Substitutions in a minibinder against ribosomal protein bS6

The target is small ribosomal subunit protein bS6 from Thermotogae: MSEKRIYETMFIVSPELPDEAREAIAEKVKRYIEERVEGTIEQFDRWGMRKLAYRVRKGFTEGDYTVVLFRADPEKVNSLERLYNITPEIFRWQTFRREDLEKEEKKARKKAAEAVVTEVIETPQAEEQNEKSGVSSEISQKTTTEPSVEE

The starting design is a 92-residue minibinder: NEDEDLSEEERRELIREMRENLREFIRAVRRYRRTGEYDPPFYGPPKENLSRAEIIRRMYYSYLEFQDFYDEFGLYDPDLEEILRWLRENYQ

The two are predicted to dock like this:
Amino acid sequence: MSEKRIYETMFIVSPELPDEAREAIAEKVKRYIEERVEGTIEQFDRWGMRKLAYRVRKGFTEGDYTVVLFRADPEKVNSLERLYNITPEIFRWQTFRREDLEKEEKKARKKAAEAVVTEVIETPQAEEQNEKSGVSSEISQKTTTEPSVEE
Amino acid sequence: NEDEDLSEEERRELIREMRENLREFIRAVRRYRRTGEYDPPFYGPPKENLSRAEIIRRMYYSYLEFQDFYDEFGLYDPDLEEILRWLRENYQ
């Protein structure tokens, strides 16, 4: 199984459709990404009606934009372009890999791993003491914190 | 995109409209860089509390649309190149 990559896709839906139909088209793409691309949606952002950078020949000067950030297998992402090609209500799209986010994730993971190593070094050297929790058989006290404990 | 042939007049008009839109976009990006005020050439209700990252991301997608047009018609614009470099450096 290939390692998943981070992708972002933007698509523009015809302004001639009513809001409900445009929303249905965006949901169709979302489900296609989840089910056929087998992607994990990270963000699904309806930008709404926007001025196009240049008009289409039919005279549209605006369209309904949606941007989706998702993780998926590179081998499956190409099928998304096929959906766009057979969905006439979608008249522009762009899909690209977010290597910048992948790089930042790798840096953050490395930084977190370094922080863990620092803690381990400090702890063992501090003590041979006795912490005899030898049972450490995992009486790890499990600390459960509820997210809304503070205000 | 449509694969229709454009007449010479239609092509010239499309390029002119795109250049006007590009100038508006470049001004919006430069204003944002200078003042922090986000006034993009977009439709839709303004989203309050957009983060810097979200604002830059929205501007980046406008750039990508101009890039598609630029590539399709073989046009070069050094102001667009400068904007691209800035957006890539700040895109999150």

The site spans the target's strands, including Glu8, Met10, Trp47, Arg50, Lys51, Tyr65, Arg92 and Phe96, and its loop from Leu52 to Arg57. Binder helix 2 lies across the strands and reaches this loop, which helix 1 also meets. All structures and binding effects described here come from computation rather than experiment.

1. The Pro41Asp variant is predicted to outperform the starting design. In a binder loop, proline only grazes target Lys51, whereas aspartate makes a backbone-to-backbone hydrogen bond with it. Proline has no amide hydrogen and restricts the chain, so the gain may owe more to its removal than to the new charge. The substitution is kept.

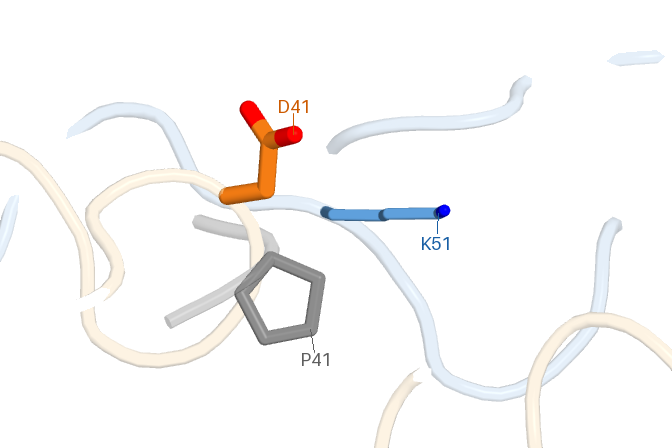
Pro41Asp beside target Lys51, with the old side chain gray, the new one orange and target residues blue. In every panel, a dashed line is a polar contact in that particular model; the text goes by what most predictions agree on, which may be fewer bonds.

2. With Glu65Leu installed, the design is expected to bind less well than the best design so far. Glu65, in helix 2, forms a salt bridge with target Arg92 and hydrogen bonds with target Tyr65 and the Ala53 backbone. A leucine side chain can form none of these, and the variant cannot be placed reliably on the target. Glu65 stays.

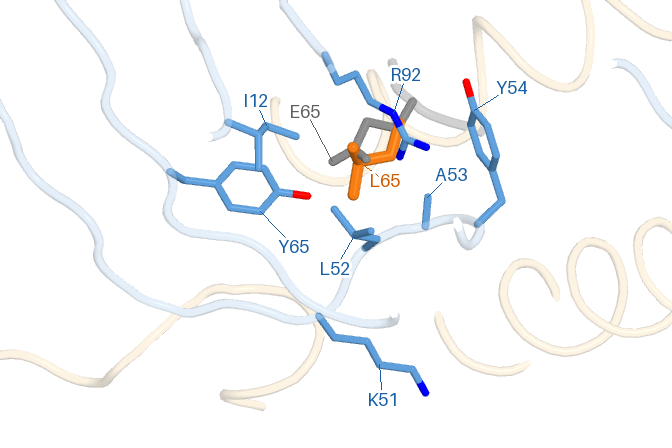
Glu65Leu overlaid on the earlier pose, among target Ala53, Tyr65 and Arg92.

3. With Glu65Gln, predicted binding gets worse. Glutamine retains glutamate's size and can hydrogen bond, yet the binding pose is again uncertain. This suggests that the negative charge facing target Arg92 matters beyond polarity alone, and the substitution is dropped.

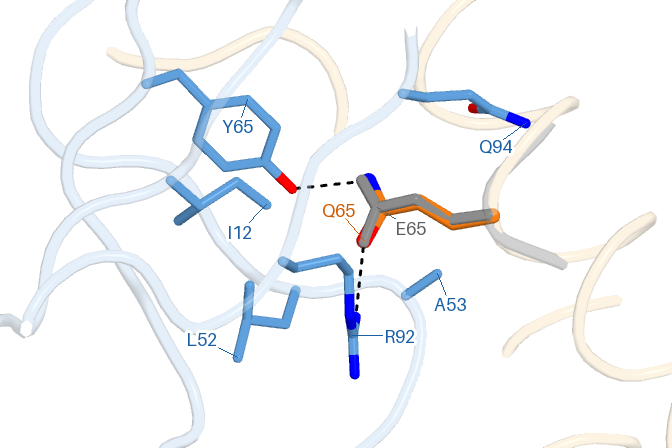
Glu65Gln with target Ala53, Tyr65, Arg92 and Gln94.

4. Modelling suggests that Asp3Phe enhances recognition of the target. Asp3, in the binder's N-terminal loop, has no lasting partner, while phenylalanine rests against target Tyr54. The ring probably extends the nonpolar cover that binder Met18 and Phe69 give this tyrosine. Phe3 is carried forward.

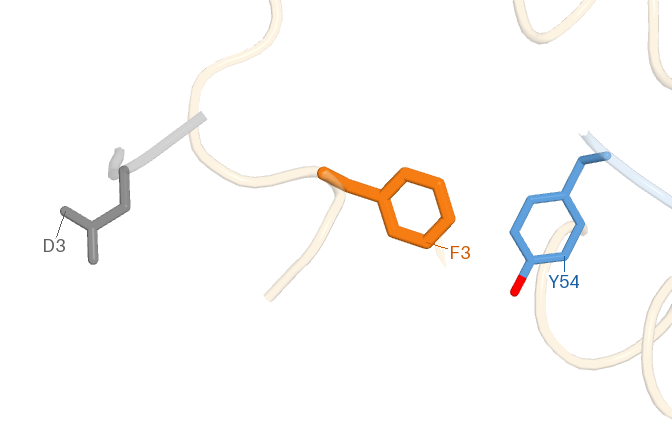
Asp3Phe beside target Tyr54.

5. The Glu24Phe variant's computed binding falls short of the best design so far. Glu24, in helix 1, forms a salt bridge with target Lys51, but phenylalanine finds no stable contact. Binder Asp41 also loses its backbone bond to that lysine, and binder Phe42 its packing there, so a looser hold on Lys51 is the likely cost. Glu24 is retained.

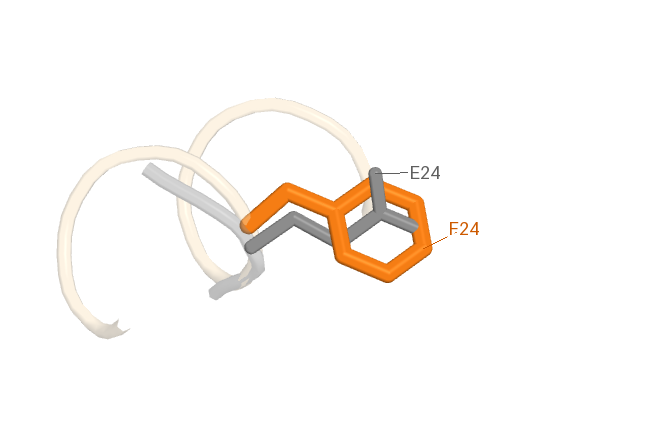
Glu24Phe, with no target residue near enough to be drawn.

6. With Arg58Asp installed, the design is predicted to be an inferior binder. Arg58, in helix 2, lies against target Trp47. The shorter aspartate gives up that packing for a salt bridge with target Arg50, the binder shifts, and its Glu24 and Asp41 lose their bonds to target Lys51. The new charge pair apparently cannot repay these losses, and Arg58 stays.

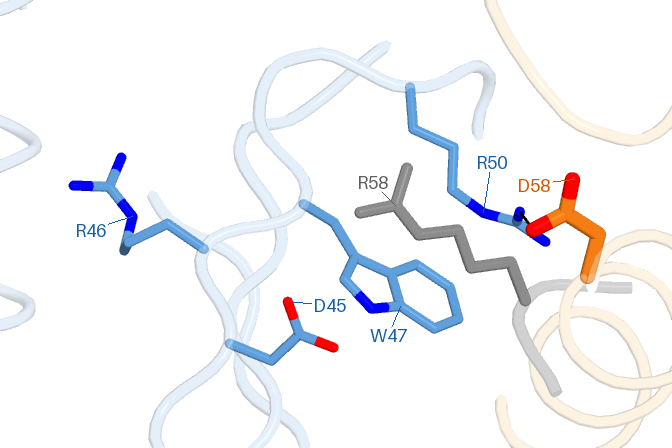
Arg58Asp with target Asp45, Arg46, Trp47 and Arg50.

7. For Glu17Arg/Phe66Tyr, modelled binding gets worse. In helix 1, Glu17's salt bridge with target Arg55 gives way to two neighbouring positive charges. In helix 2, either ring at position 66 packs against target Ala53. Repulsion is a plausible cause, but this round does not separate the substitutions, and neither is kept.

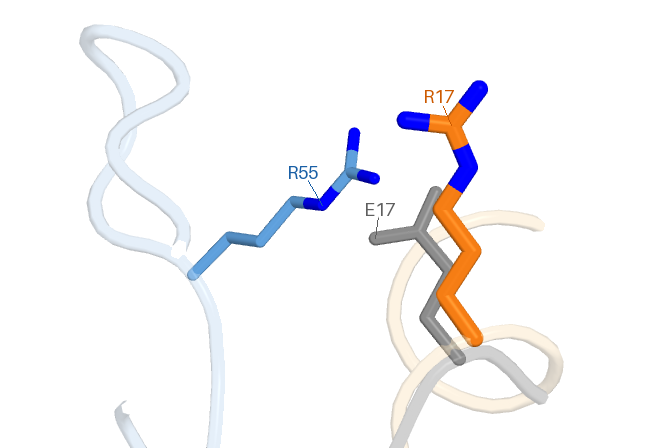
Glu17Arg beside target Arg55.

8. Modelling suggests that Tyr43Phe/Leu84Glu improves recognition. Both rings at loop position 43 only brush target Arg50, and position 84, in helix 3, has no persistent target contact before or after. Elsewhere, binder Glu65 regains a hydrogen bond to the target Ala53 backbone, which comes and goes between designs. The local contacts do not explain the gain, and neither substitution can be credited alone. Both are carried forward.

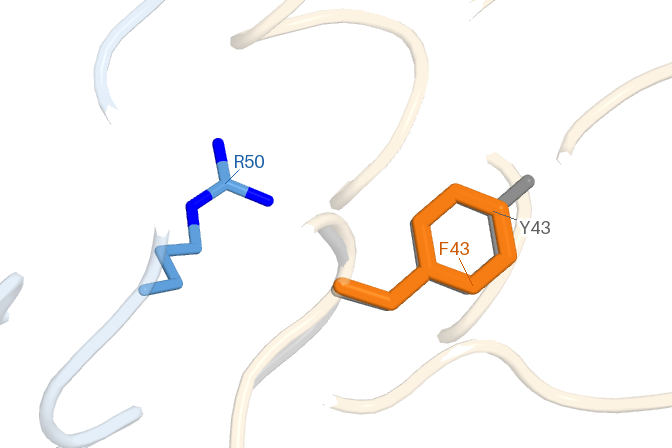
Tyr43Phe beside target Arg50.

9. The Leu14Arg variant outperforms the best design so far in predicted binding. Leu14, in helix 1, packs against target Arg55; arginine preserves this and adds a hydrogen bond to that residue's backbone. Binder Tyr60, Arg88 and Tyr91 also pick up contacts with Ile139, near the target's C-terminus. These additions may outweigh the repulsion between the two arginines. Arg14 is kept.

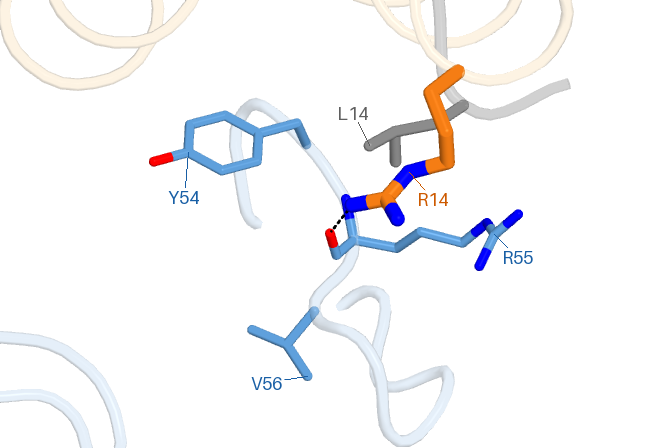
Leu14Arg with target Tyr54, Arg55 and Val56.

10. With Ser62Gln in place, the design is expected to be a weaker binder. Glutamine keeps serine's hydrogen bond from helix 2 to target Arg50 and adds one to the target Lys51 backbone. However, binder Lys47 loses its bond to the target Arg46 backbone, and binder Arg88 leaves target Ile139. The longer side chain may be harder to accommodate, though the contacts give no clear answer. Ser62 stays.

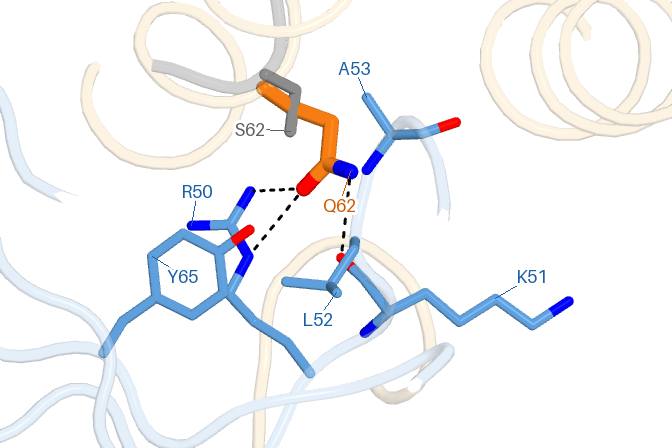
Ser62Gln with target Arg50, Lys51 and Tyr65.

11. With Asn21Trp, predicted binding gets far worse. Asn21, in helix 1, hydrogen bonds to the target Ala53 backbone. Tryptophan bonds to the target Leu52 backbone instead and packs against both residues, while the binder's contacts with target Ile139 disappear. The bulky ring may disturb the fit against the loop, although its own contacts do not account for so large a loss. The substitution is dropped.

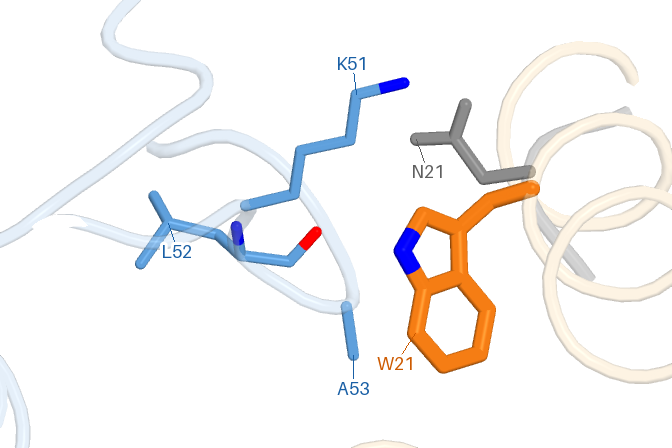
Asn21Trp with target Lys51, Leu52 and Ala53.

12. Modelling suggests that Phe66Pro severely hinders recognition. Phe66 sits against target Ala53, whereas proline holds no consistent contact. The binder shifts, parting its Phe3 from target Tyr54 and its Arg14 from target Arg55. Proline probably distorts helix 2, which would explain why the effects spread so widely. Phe66 is retained.

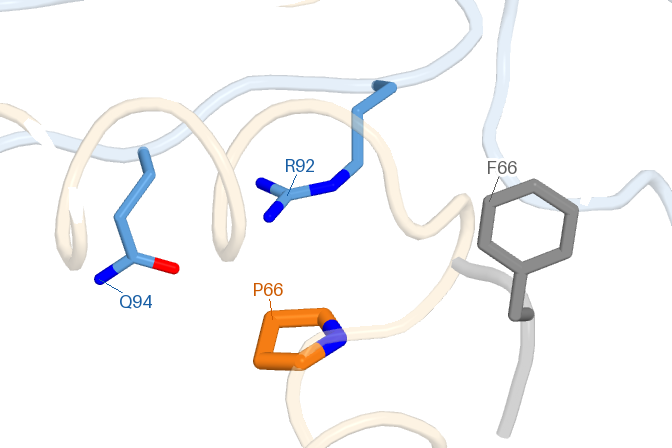
Phe66Pro with target Arg92 and Gln94.

13. The Glu2Trp variant is predicted to underperform the best design so far. In the N-terminal loop, Glu2 touches target Val56, hydrogen bonds through its backbone to target Arg57 and forms a salt bridge with target Arg92. Tryptophan packs against Val56 and Arg57 but makes neither polar link, and binder Arg14 loses its bond to the target Arg55 backbone. Added bulk seems a poor exchange for these interactions, and Glu2 stays.

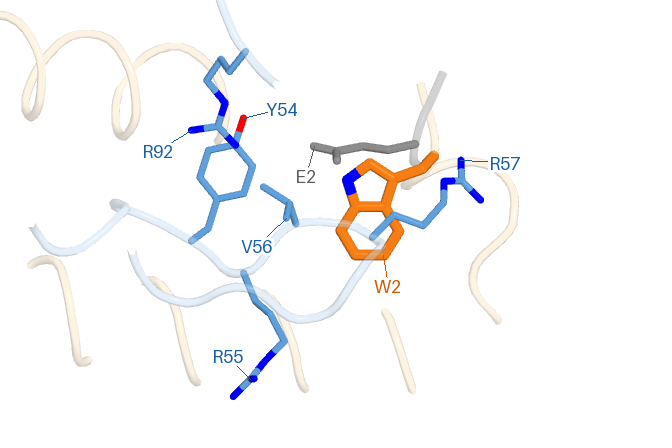
Glu2Trp with target Val56, Arg57 and Arg92.

14. With Tyr70His installed, the design is computed to be a superior binder. Neither residue at this helix 2 position steadily engages the target. Binder Glu2 gains packing against target Arg57, while binder Arg88 leaves target Ile139 and binder Tyr91 loses its hydrogen bond to target Arg98. These changes leave the improvement unexplained. His70 is kept.

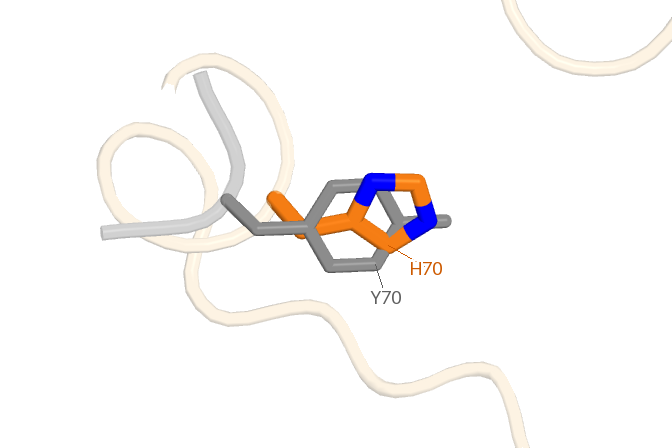
Tyr70His, with no target residue close enough to be shown.

15. For Phe69Ile, modelled binding declines. Both side chains reach target Tyr54 from helix 2, but the binder sits differently with isoleucine. A flat aromatic ring may suit the tyrosine better than a branched aliphatic group does. Phe69 is retained.

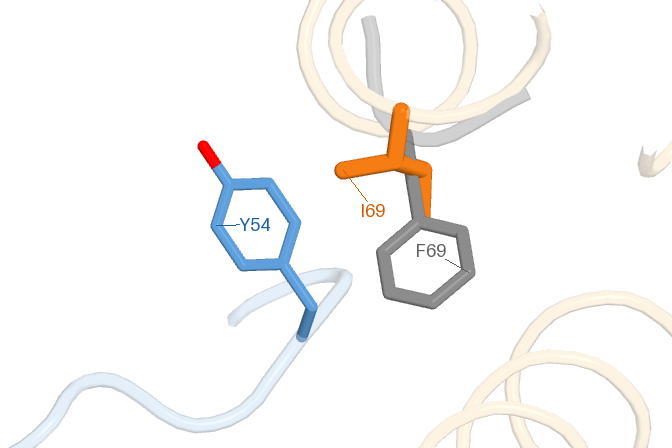
Phe69Ile beside target Tyr54.

16. Modelling suggests that Glu65Ile greatly hinders recognition. Isoleucine cannot reproduce glutamate's polar bonds to target Ala53, Tyr65 and Arg92, and no dependable pose emerges. As with leucine and glutamine, the missing carboxylate is the likely cause, and branching close to the helix backbone may add to the penalty. Glu65 stays.

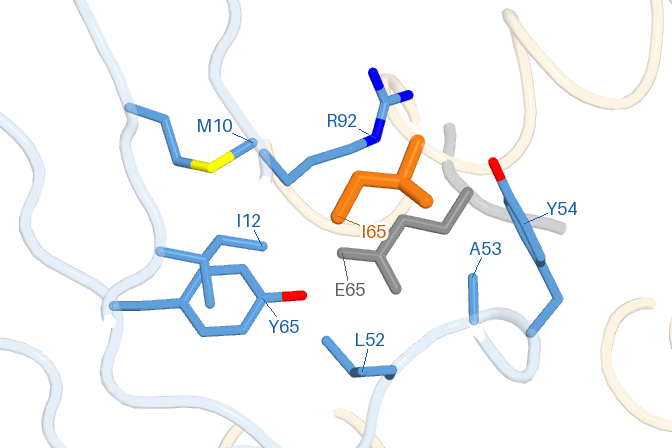
Glu65Ile with target Ala53, Tyr65 and Arg92.

The best design overall comes from round 14 and carries Asp3Phe/Leu14Arg/Pro41Asp/Tyr43Phe/Tyr70His/Leu84Glu. It is predicted to bind far better than the start, with a confidently modelled interface.

Its sequence is: NEFEDLSEEERRERIREMRENLREFIRAVRRYRRTGEYDPDFFGPPKENLSRAEIIRRMYYSYLEFQDFHDEFGLYDPDLEEIERWLRENYQ

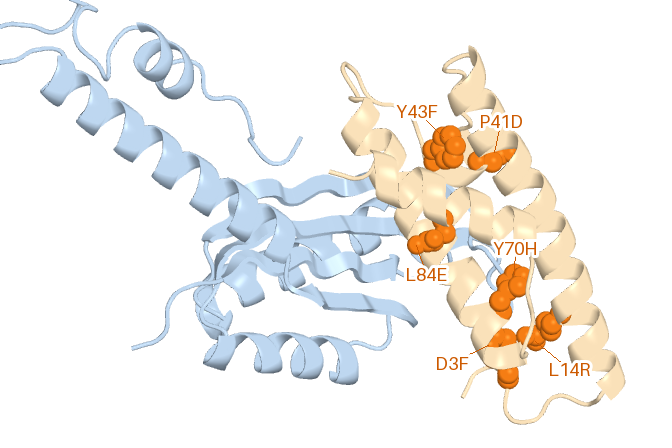
The final complex, with the target pale blue, the binder pale orange and side chains that differ from the start as orange spheres.

Against this target, the predictions favor an interface built on binder helix 2. Position 65 calls for glutamate, facing target Ala53, Tyr65 and Arg92. Around it, the preferred side chains are a long arginine at 58 against target Trp47, a small serine at 62 beside target Arg50, and phenylalanines at 66 and 69 against target Ala53 and Tyr54. Binder Arg57 and Tyr61 both engage target Glu8, and Tyr61 covers target Met10, Trp47 and Phe96, though neither position is varied here.

Beyond that helix, the predictions favor phenylalanine at binder position 3 on target Tyr54, a compact asparagine at 21, and a loop residue at 41 that can pair backbones with target Lys51. Glutamates at 2, 17 and 24 suit the site's many basic residues. Arginine is preferred to leucine at 14, although its hydrogen bond is absent from the final model, while the substitutions at 43, 70 and 84 have no clear structural explanation. The predictions argue against removing the charge at 65, placing proline within helix 2, and trading established polar contacts for bulky aromatic rings.